The target is the pEK499-p136 HEPN domain-containing protein from Bacteroidota.

Target sequence: MGYPTIDKFDIKFIERTKQNVKEFDKTNKFTHLINSLVGLIFIPNEFHKKGRRTYKVDFLNSFISNYPELEKIFTGEVTIENELGNQIIQNKFFYRDNKGNQRTIYNTELGELVRLFRNGIAHSNIIPVSEGNYWKGIIVKNFENKTKEKNNDFNFETFLNQKELRVFATLIADEYLKNIQ

Starting minibinder: DDDDDDDDDELDEDFFMAMMDFFDEADEKEENGEIKTEEDAQKVLNKMTGIIQAYLKIKEERR

Folding the sequences together gives this model.
């Protein structure tokens, strides 16, 4: 019962999705971004084992910066072209908590980051970015409420290119698979 | 209120099947050249979100 179709479906879905996205550097496909977001980030976050959740002492309690590959992904800035055709400089990590404090990858837990991505996915706060003939990546945002969303007053924003998203999403999926014994 | 965990198996299976169908449809659109602009991509993302929101709404109603 706790081992039933749900555990099998999420595992099979995650493993199939990992296979599908491992070739994305060669194909530059937008659908690989979608596979990473849903199959490797949303599903693990929504479908961890019911009644057996012990994540409080697991990888989700680590700071983002404790993972060197995530530190590389979420550090620095990137220049992207916005919807108006203007070049803008975007921080790789912007997060303001509900007390108004600016957070960094050194004091934000991985579990908070995953939840912010899950909320961005579930609320359609994902913005595809292209440059020329290729999909540069995606912007993920989070808003505290509908009013702030209407005004584009985000409390979280990040940009990930295709490779960065694949690395992040695969790390989350792998940690999930290790923790659902 | 742990009862929703036991009742969700068919809901979760329906969700996974819908997402698999969505991924196949999205792959086909991209292979056919139908995902070219950021607007095209946003429409695909909105369909994905619609499936997710429908699932979450039903799951919330069963609590």
């Amino acid at each position: 019962m706790g081992y039933p179709t749900i555990d099998k479906f999420d595992i099979k879905f995650i493993e199939r999705t990992k296979q599908n996205v491992k070739e994305f550097d060669k194909t530059n496909k937008f659908t690989h971004l979608i596979n990473s977001l849903v199959g490797l980030i949303f599903i693990p976050n929504e479908f961890h084992k019911k009644g057996r959740r012990t994540y409080k002492v697991d990888f989700l309690n680590s700071f983002i910066s404790n993972y060197p590959e995530l530190e590389k992904i979420f550090t620095g800035e990137v220049t992207i072209e916005n919807e108006l055709g203007n070049q803008i400089i975007q921080n790789k990590f912007f997060y303001r908590d509900n007390k108004g404090n600016q957070r960094t990858i050194y004091n934000t837990e991985l579990g908070e980051l995953v939840r912010l991505f899950r909320n961005g996915i579930a609320h359609s706060n994902i913005i595809p970015v292209s440059e020329g003939n290729y999909w540069k990546g995606i912007i993920v945002k989070n808003f505290e409420n509908k009013t702030k969303e209407k005004n584009n007053d985000f409390n979280f924003e990040t940009f990930l290119n295709q490779k960065e998203l694949r690395v992040f999403a695969t790390l989350i999926a792998d940690e999930y698979l290790k923790n659902i014994q | 209120d742990d009862d929703d965990d036991d009742d969700d198996d068919e809901l979760d299976e329906d969700f996974f099947m819908a997402m698999m169908d969505f991924f196949d449809e999205a792959d086909e659109k991209e292979e056919n050249g139908e995902i070219k602009t950021e607007e095209d991509a946003q429409k695909v993302l909105n369909k994905m979100t619609g499936i997710i929101q429908a699932y979450l709404k039903i799951k919330e109603e069963r609590r």

All structures and binding changes here are computed from predicted complexes, not measured.

## Candidate 1

Problem: How does the starting binder respond to M17Q, K36L and I52W?

Solution: Computed binding goes down sharply. Binder positions 17 and 36 have little contact either way. I52, in the second helix, packs against target F42 and A122, and tryptophan also reaches E46 and R118. Its bulk may unsettle the fit, since binder E13 and T49 lose packing. The starting design remains the parent.

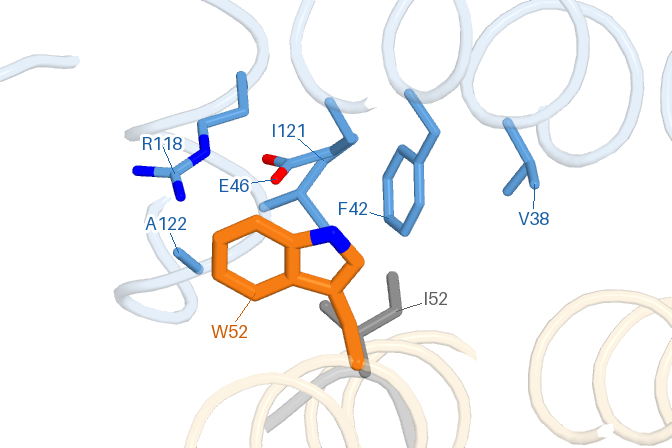
I52W near target F42, E46, R118 and A122, with the old side chain gray, the new one orange and target residues blue. The close-ups each come from a single predicted structure, whose polar contacts are dashed; only those that persist from model to model count as bonds in the text.

## Candidate 2

Problem: What happens with E13R, E30R and L56I?

Solution: Predicted affinity is far lower, and the binder cannot be placed reliably. In the parent, E30 hydrogen-bonds to the backbone of target F30 and T31 and to the T31 side chain. Arginine cannot accept such bonds, a plausible but unisolated cause.

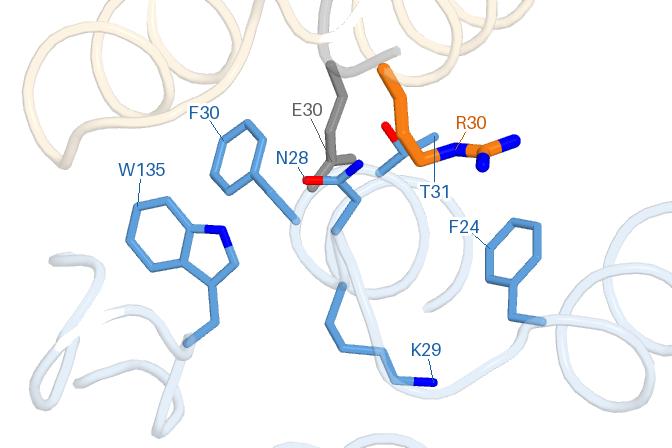
E30R beside target K29, F30 and T31.

## Candidate 3

Problem: How do F16Y, E38D and Q53E fare together?

Solution: The modelled interaction gets weaker. Binder F16, in the first helix, nestles among target F9, D10, F13, I43 and F47, but tyrosine keeps only F9 and F13, perhaps because its hydroxyl suits this oily pocket poorly. The shorter D38 loses packing on target P128, V129 and S130, and E53 loses a hydrogen bond to the target's A122 backbone.

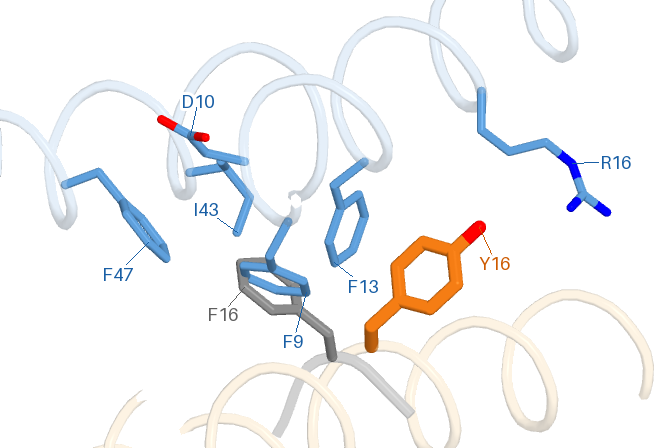
F16Y among target F9, D10, F13, I43 and F47.

## Candidate 4

Problem: What follows from F16L, N46D and T49S?

Solution: Predicted affinity is higher. Leucine keeps all five of F16's target neighbors, so the pocket apparently needs no ring. S49 retains threonine's hydrogen bond to the target's I121 backbone and adds one to the S124 backbone, while D46 gives up its bond to S124. Binder K59 gains a salt bridge with target E46. The credit cannot be divided, and all three mutations enter the new parent.

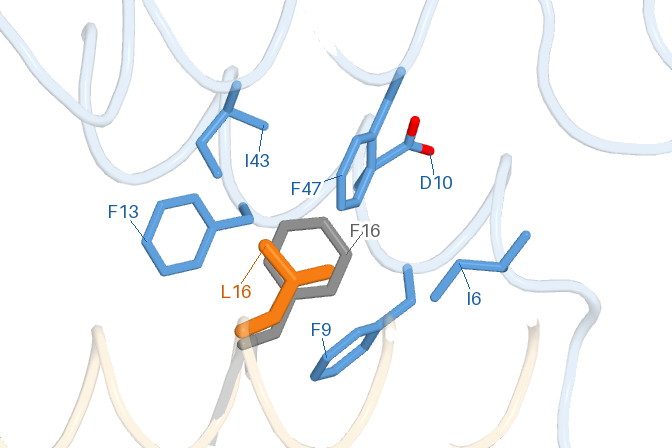
F16L among target F9, D10, F13, I43 and F47.

## Candidate 5

Problem: Where do D3M, E38R and L56F lead?

Solution: This candidate is expected to be a weaker binder. R38 still bonds to target S130 and reaches the E81 backbone, but no longer packs on P128. F56 trades target R118 for E46, possibly displacing the binder's K59 salt bridge, which disappears. M3 has no lasting contact.

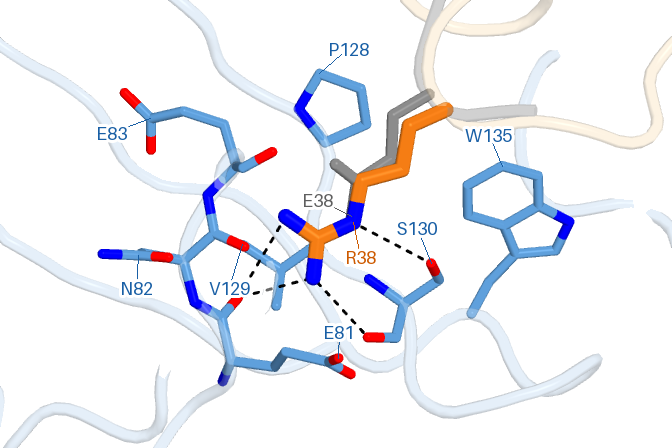
E38R near target E81, P128, V129 and S130.

## Candidate 6

Problem: What is the effect of enlarging two alanines, A26Y and A41L?

Solution: Computed binding goes down steeply. Binder position 26 only grazes target T31 either way. L41 meets target F30, P128 and W135 just as alanine does, but nearby binder I35 and E38 lose packing, suggesting that leucine wedges the surfaces apart.

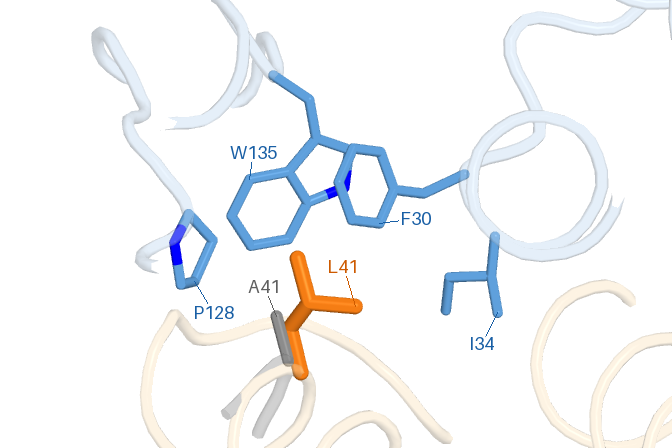
A41L against target F30, P128 and W135.

## Candidate 7

Problem: How does the parent take F15W, E30W and S49A?

Solution: The modelled interaction gets much weaker, with no trustworthy binding arrangement. Binder W30 and A49 lack the oxygens that probably tie E30 and S49 to the target backbone. W15 may also overfill F15's place against target F42, I43 and F47.

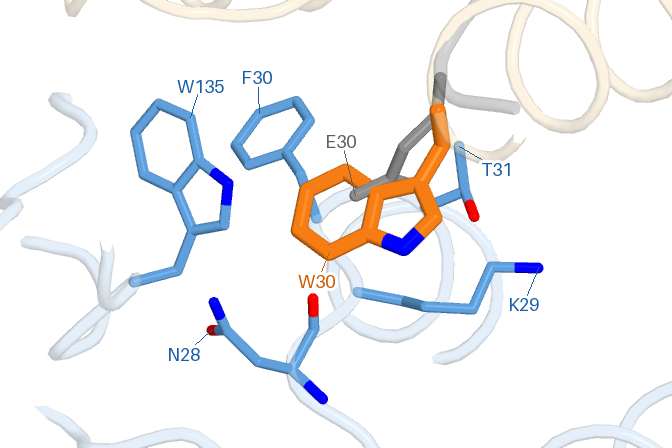
E30W, laid onto the parent's pose, near target K29, F30 and T31.

## Candidate 8

Problem: What do E30T, T37Y and A41D do?

Solution: Predicted affinity is much lower, and the binder's position is uncertain. Threonine is probably too short to reproduce E30's bonds, and D41 would press a charge against the nonpolar target F30, P128 and W135. The parent's T37, in the connecting loop, only brushes target W135.

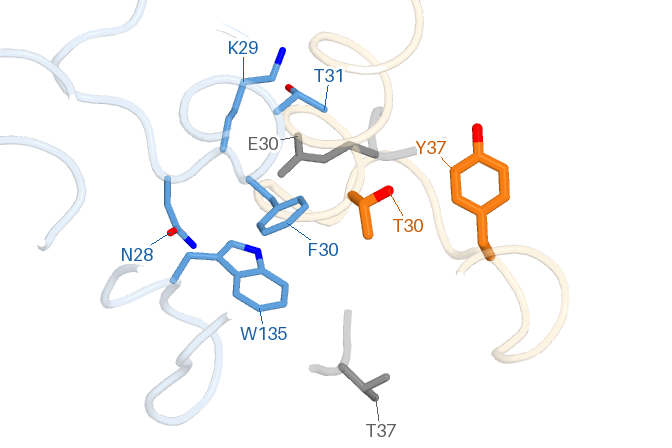
E30T and T37Y, laid onto the parent's pose, near target F30, T31 and W135.

## Candidate 9

Problem: Do D12F and A26H change anything?

Solution: Computed binding goes down. Binder F12 keeps aspartate's packing on target I6 and F47 and also meets E46, but cannot form its salt bridge with K50. Binder F15 loses target F47 too, perhaps crowded out. H26 stays peripheral.

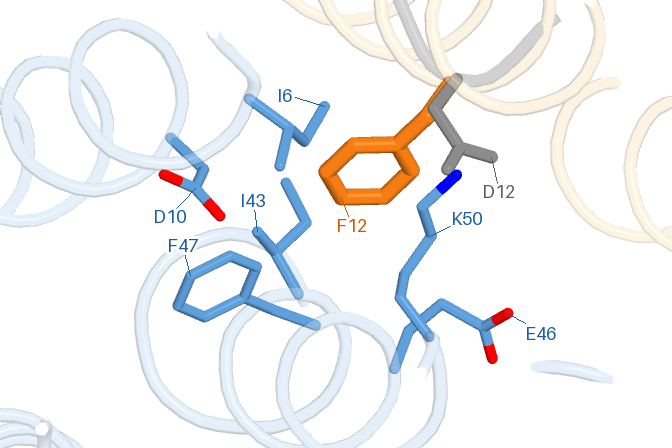
D12F near target I6, E46, F47 and K50.

## Candidate 10

Problem: What comes of F23A, E30V and L45V?

Solution: A far weaker binder is expected. A23 loses phenylalanine's contacts with target F13, I34, N35 and V38. V30 keeps packing on target F30 but makes no hydrogen bonds, and V45 no longer reaches that ring. The losses plausibly add up.

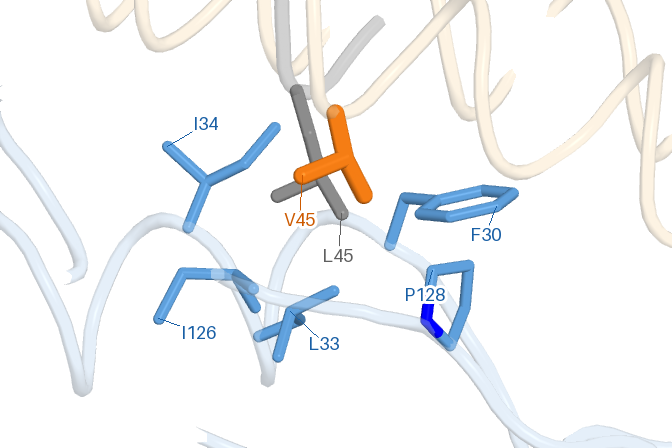
L45V near target F30, I126 and P128.

## Candidate 11

Problem: How do D3Q and F23Y compare with the parent?

Solution: Predicted affinity is about the same. Y23 preserves phenylalanine's packing and adds a hydrogen bond to the target's G39 backbone, which may merely repay the cost of taking its hydroxyl out of water. Q3 has no stable contact. Neither mutation is kept.

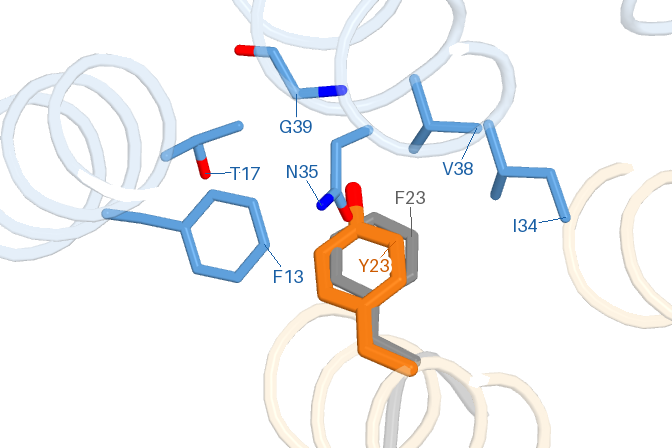
F23Y among target F13, I34, N35, V38 and G39.

## Candidate 12

Problem: What results from D1N and D9E?

Solution: Computed binding holds level, and the parent stays. Binder residue 1 remains free. Position 9 exchanges a salt bridge with target K50 for packing on I6 and R52, while binder D12 picks up a bridge to R52, suggesting an adaptable edge.

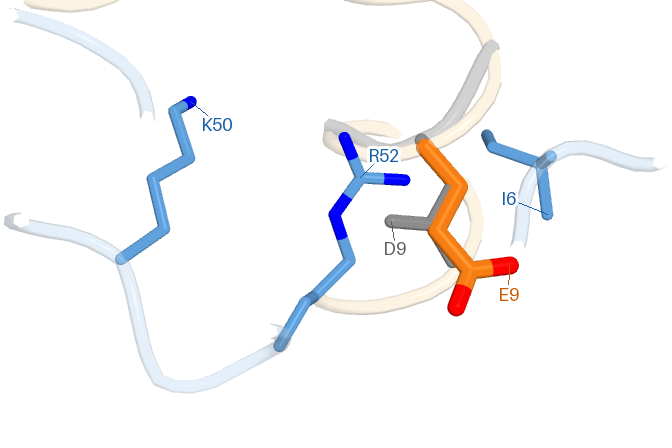
D9E near target I6, K50 and R52.

## Candidate 13

Problem: How does the pair E13K and F23I perform?

Solution: The modelled interaction gets stronger. K13 packs on target F9 as glutamate does, and I23 keeps only F13 of its four target partners, so these contacts do not explain the gain. Elsewhere, binder M19 gains target F13, M48 gains I121, and D27 forms a salt bridge with K29, hinting that the helices settle differently. Both mutations join the new parent.

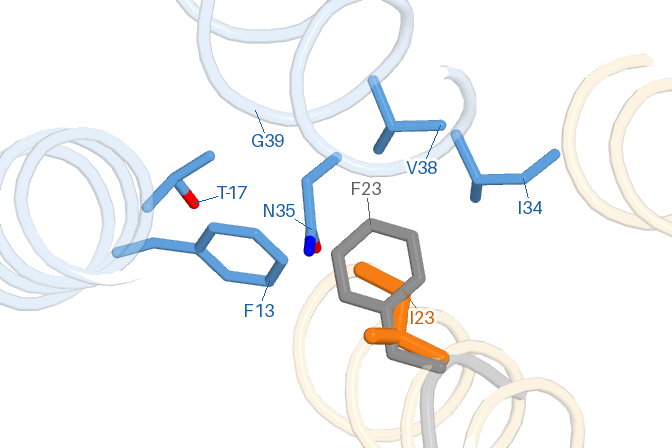
F23I near target F13, I34, N35 and V38.

## Candidate 14

Problem: What about D1S and D2E at the binder's N-terminus?

Solution: Predicted affinity hardly moves. Neither original residue holds the target, S1 stays free, and E2 only skims target R52. The parent is retained.

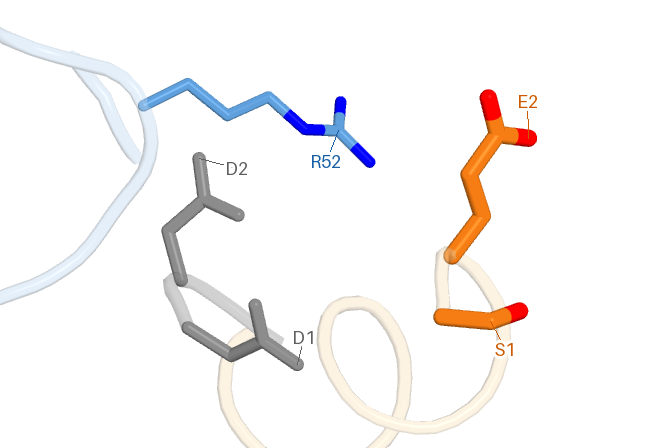
D1S and D2E near target R52, with the parent laid onto the new pose.

## Candidate 15

Problem: What if D1S is paired with D9N?

Solution: Computed binding is essentially unchanged, so neither is adopted. S1 again touches nothing steadily. Neutral N9 loses aspartate's packing on target I6 and salt bridge with R52, which therefore seem dispensable.

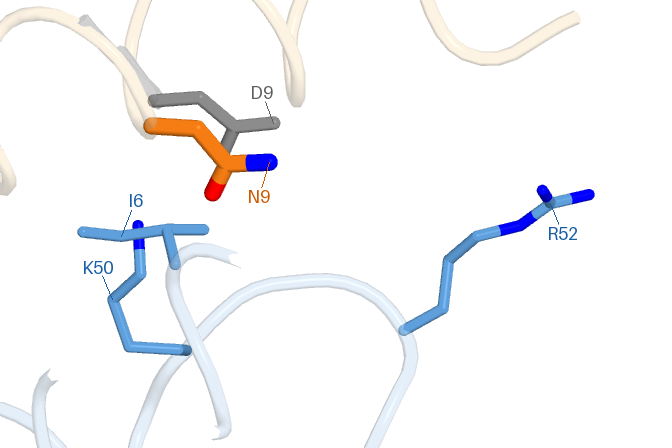
D9N near target I6, K50 and R52.

## Candidate 16

Problem: How do D1S, D9N and D27E behave together?

Solution: This candidate is expected to bind about as well as the parent, which stays. S1 and N9 again make little contact. E27 still packs on target T31 but swaps aspartate's bonds to K29 and T31 for one to N35, apparently an even trade.

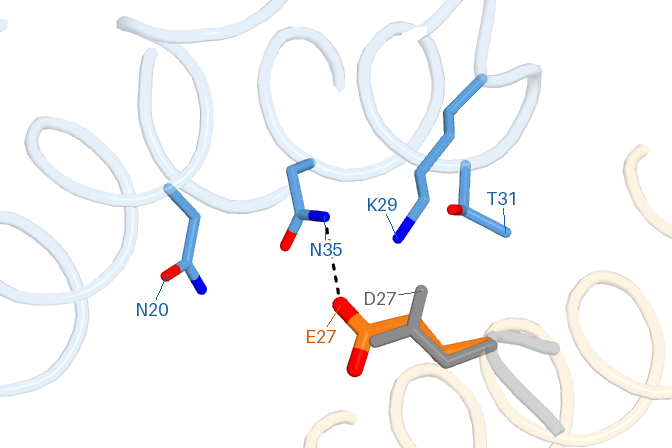
D27E near target K29, T31 and N35.

## Candidate 17

Problem: What do D12I and F15P bring?

Solution: Predicted affinity is lower. I12 loses the salt bridge with target K50 and all steady packing, and P15 loses target F42 and F47. Proline probably distorts the first helix, as binder K13 and L16 also shed contacts.

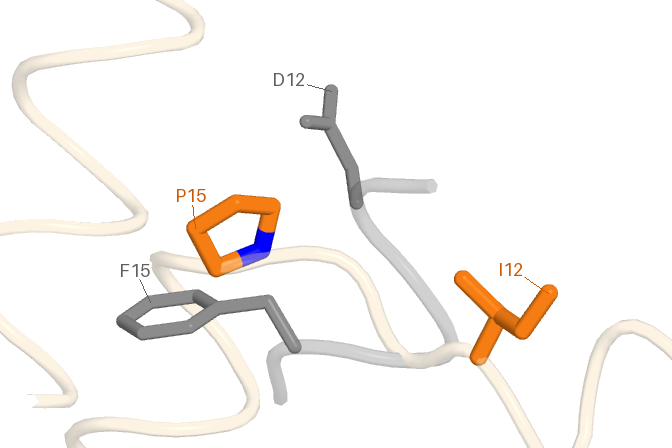
D12I and F15P, with the parent laid onto the new pose and no target residue close enough to draw.

## What the predictions favor

The best design is candidate 13, carrying E13K, F16L, F23I, N46D and T49S. Its interface is confidently modelled, and it is expected to be a stronger binder than the start.

Final sequence: DDDDDDDDDELDKDFLMAMMDFIDEADEKEENGEIKTEEDAQKVLDKMSGIIQAYLKIKEERR

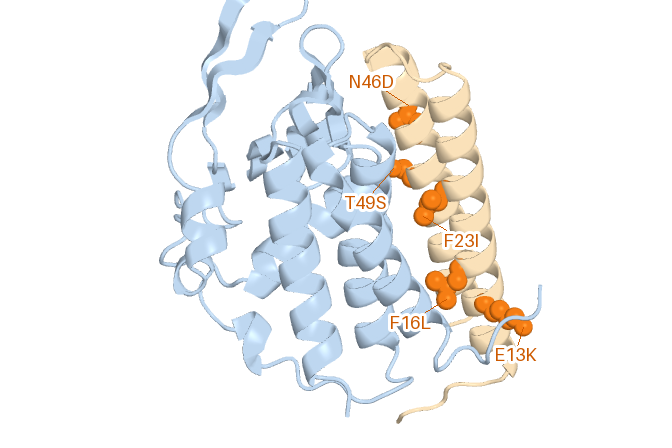
The final complex, with the target pale blue, the binder pale orange and side chains that differ from the start as orange spheres.

Because mutations come in groups, preferences at single positions are inferences. The predictions favor a nonpolar face of well-fitted side chains: binder F15 and I52 against target F42, L16 among F9, F13, I43 and F47, and I23 on F13. Binder L45 and a small A41 suit the patch around target F30 and P128.

Polar anchors surround this face. The models favor binder E30 at target F30 and T31, E38 at S130, a small hydroxyl at 49 and Q53 along the target's I121 to S124 backbone, and D12 beside target K50. The binder's N-terminus and positions 9 and 27 tolerate the modest changes tried.

The changes to avoid are those that accompany lower predicted affinity: replacing binder E30, E38 or D12, adding bulk or charge at 41, tryptophan at 15 or 52, tyrosine at 16, and proline in the first helix.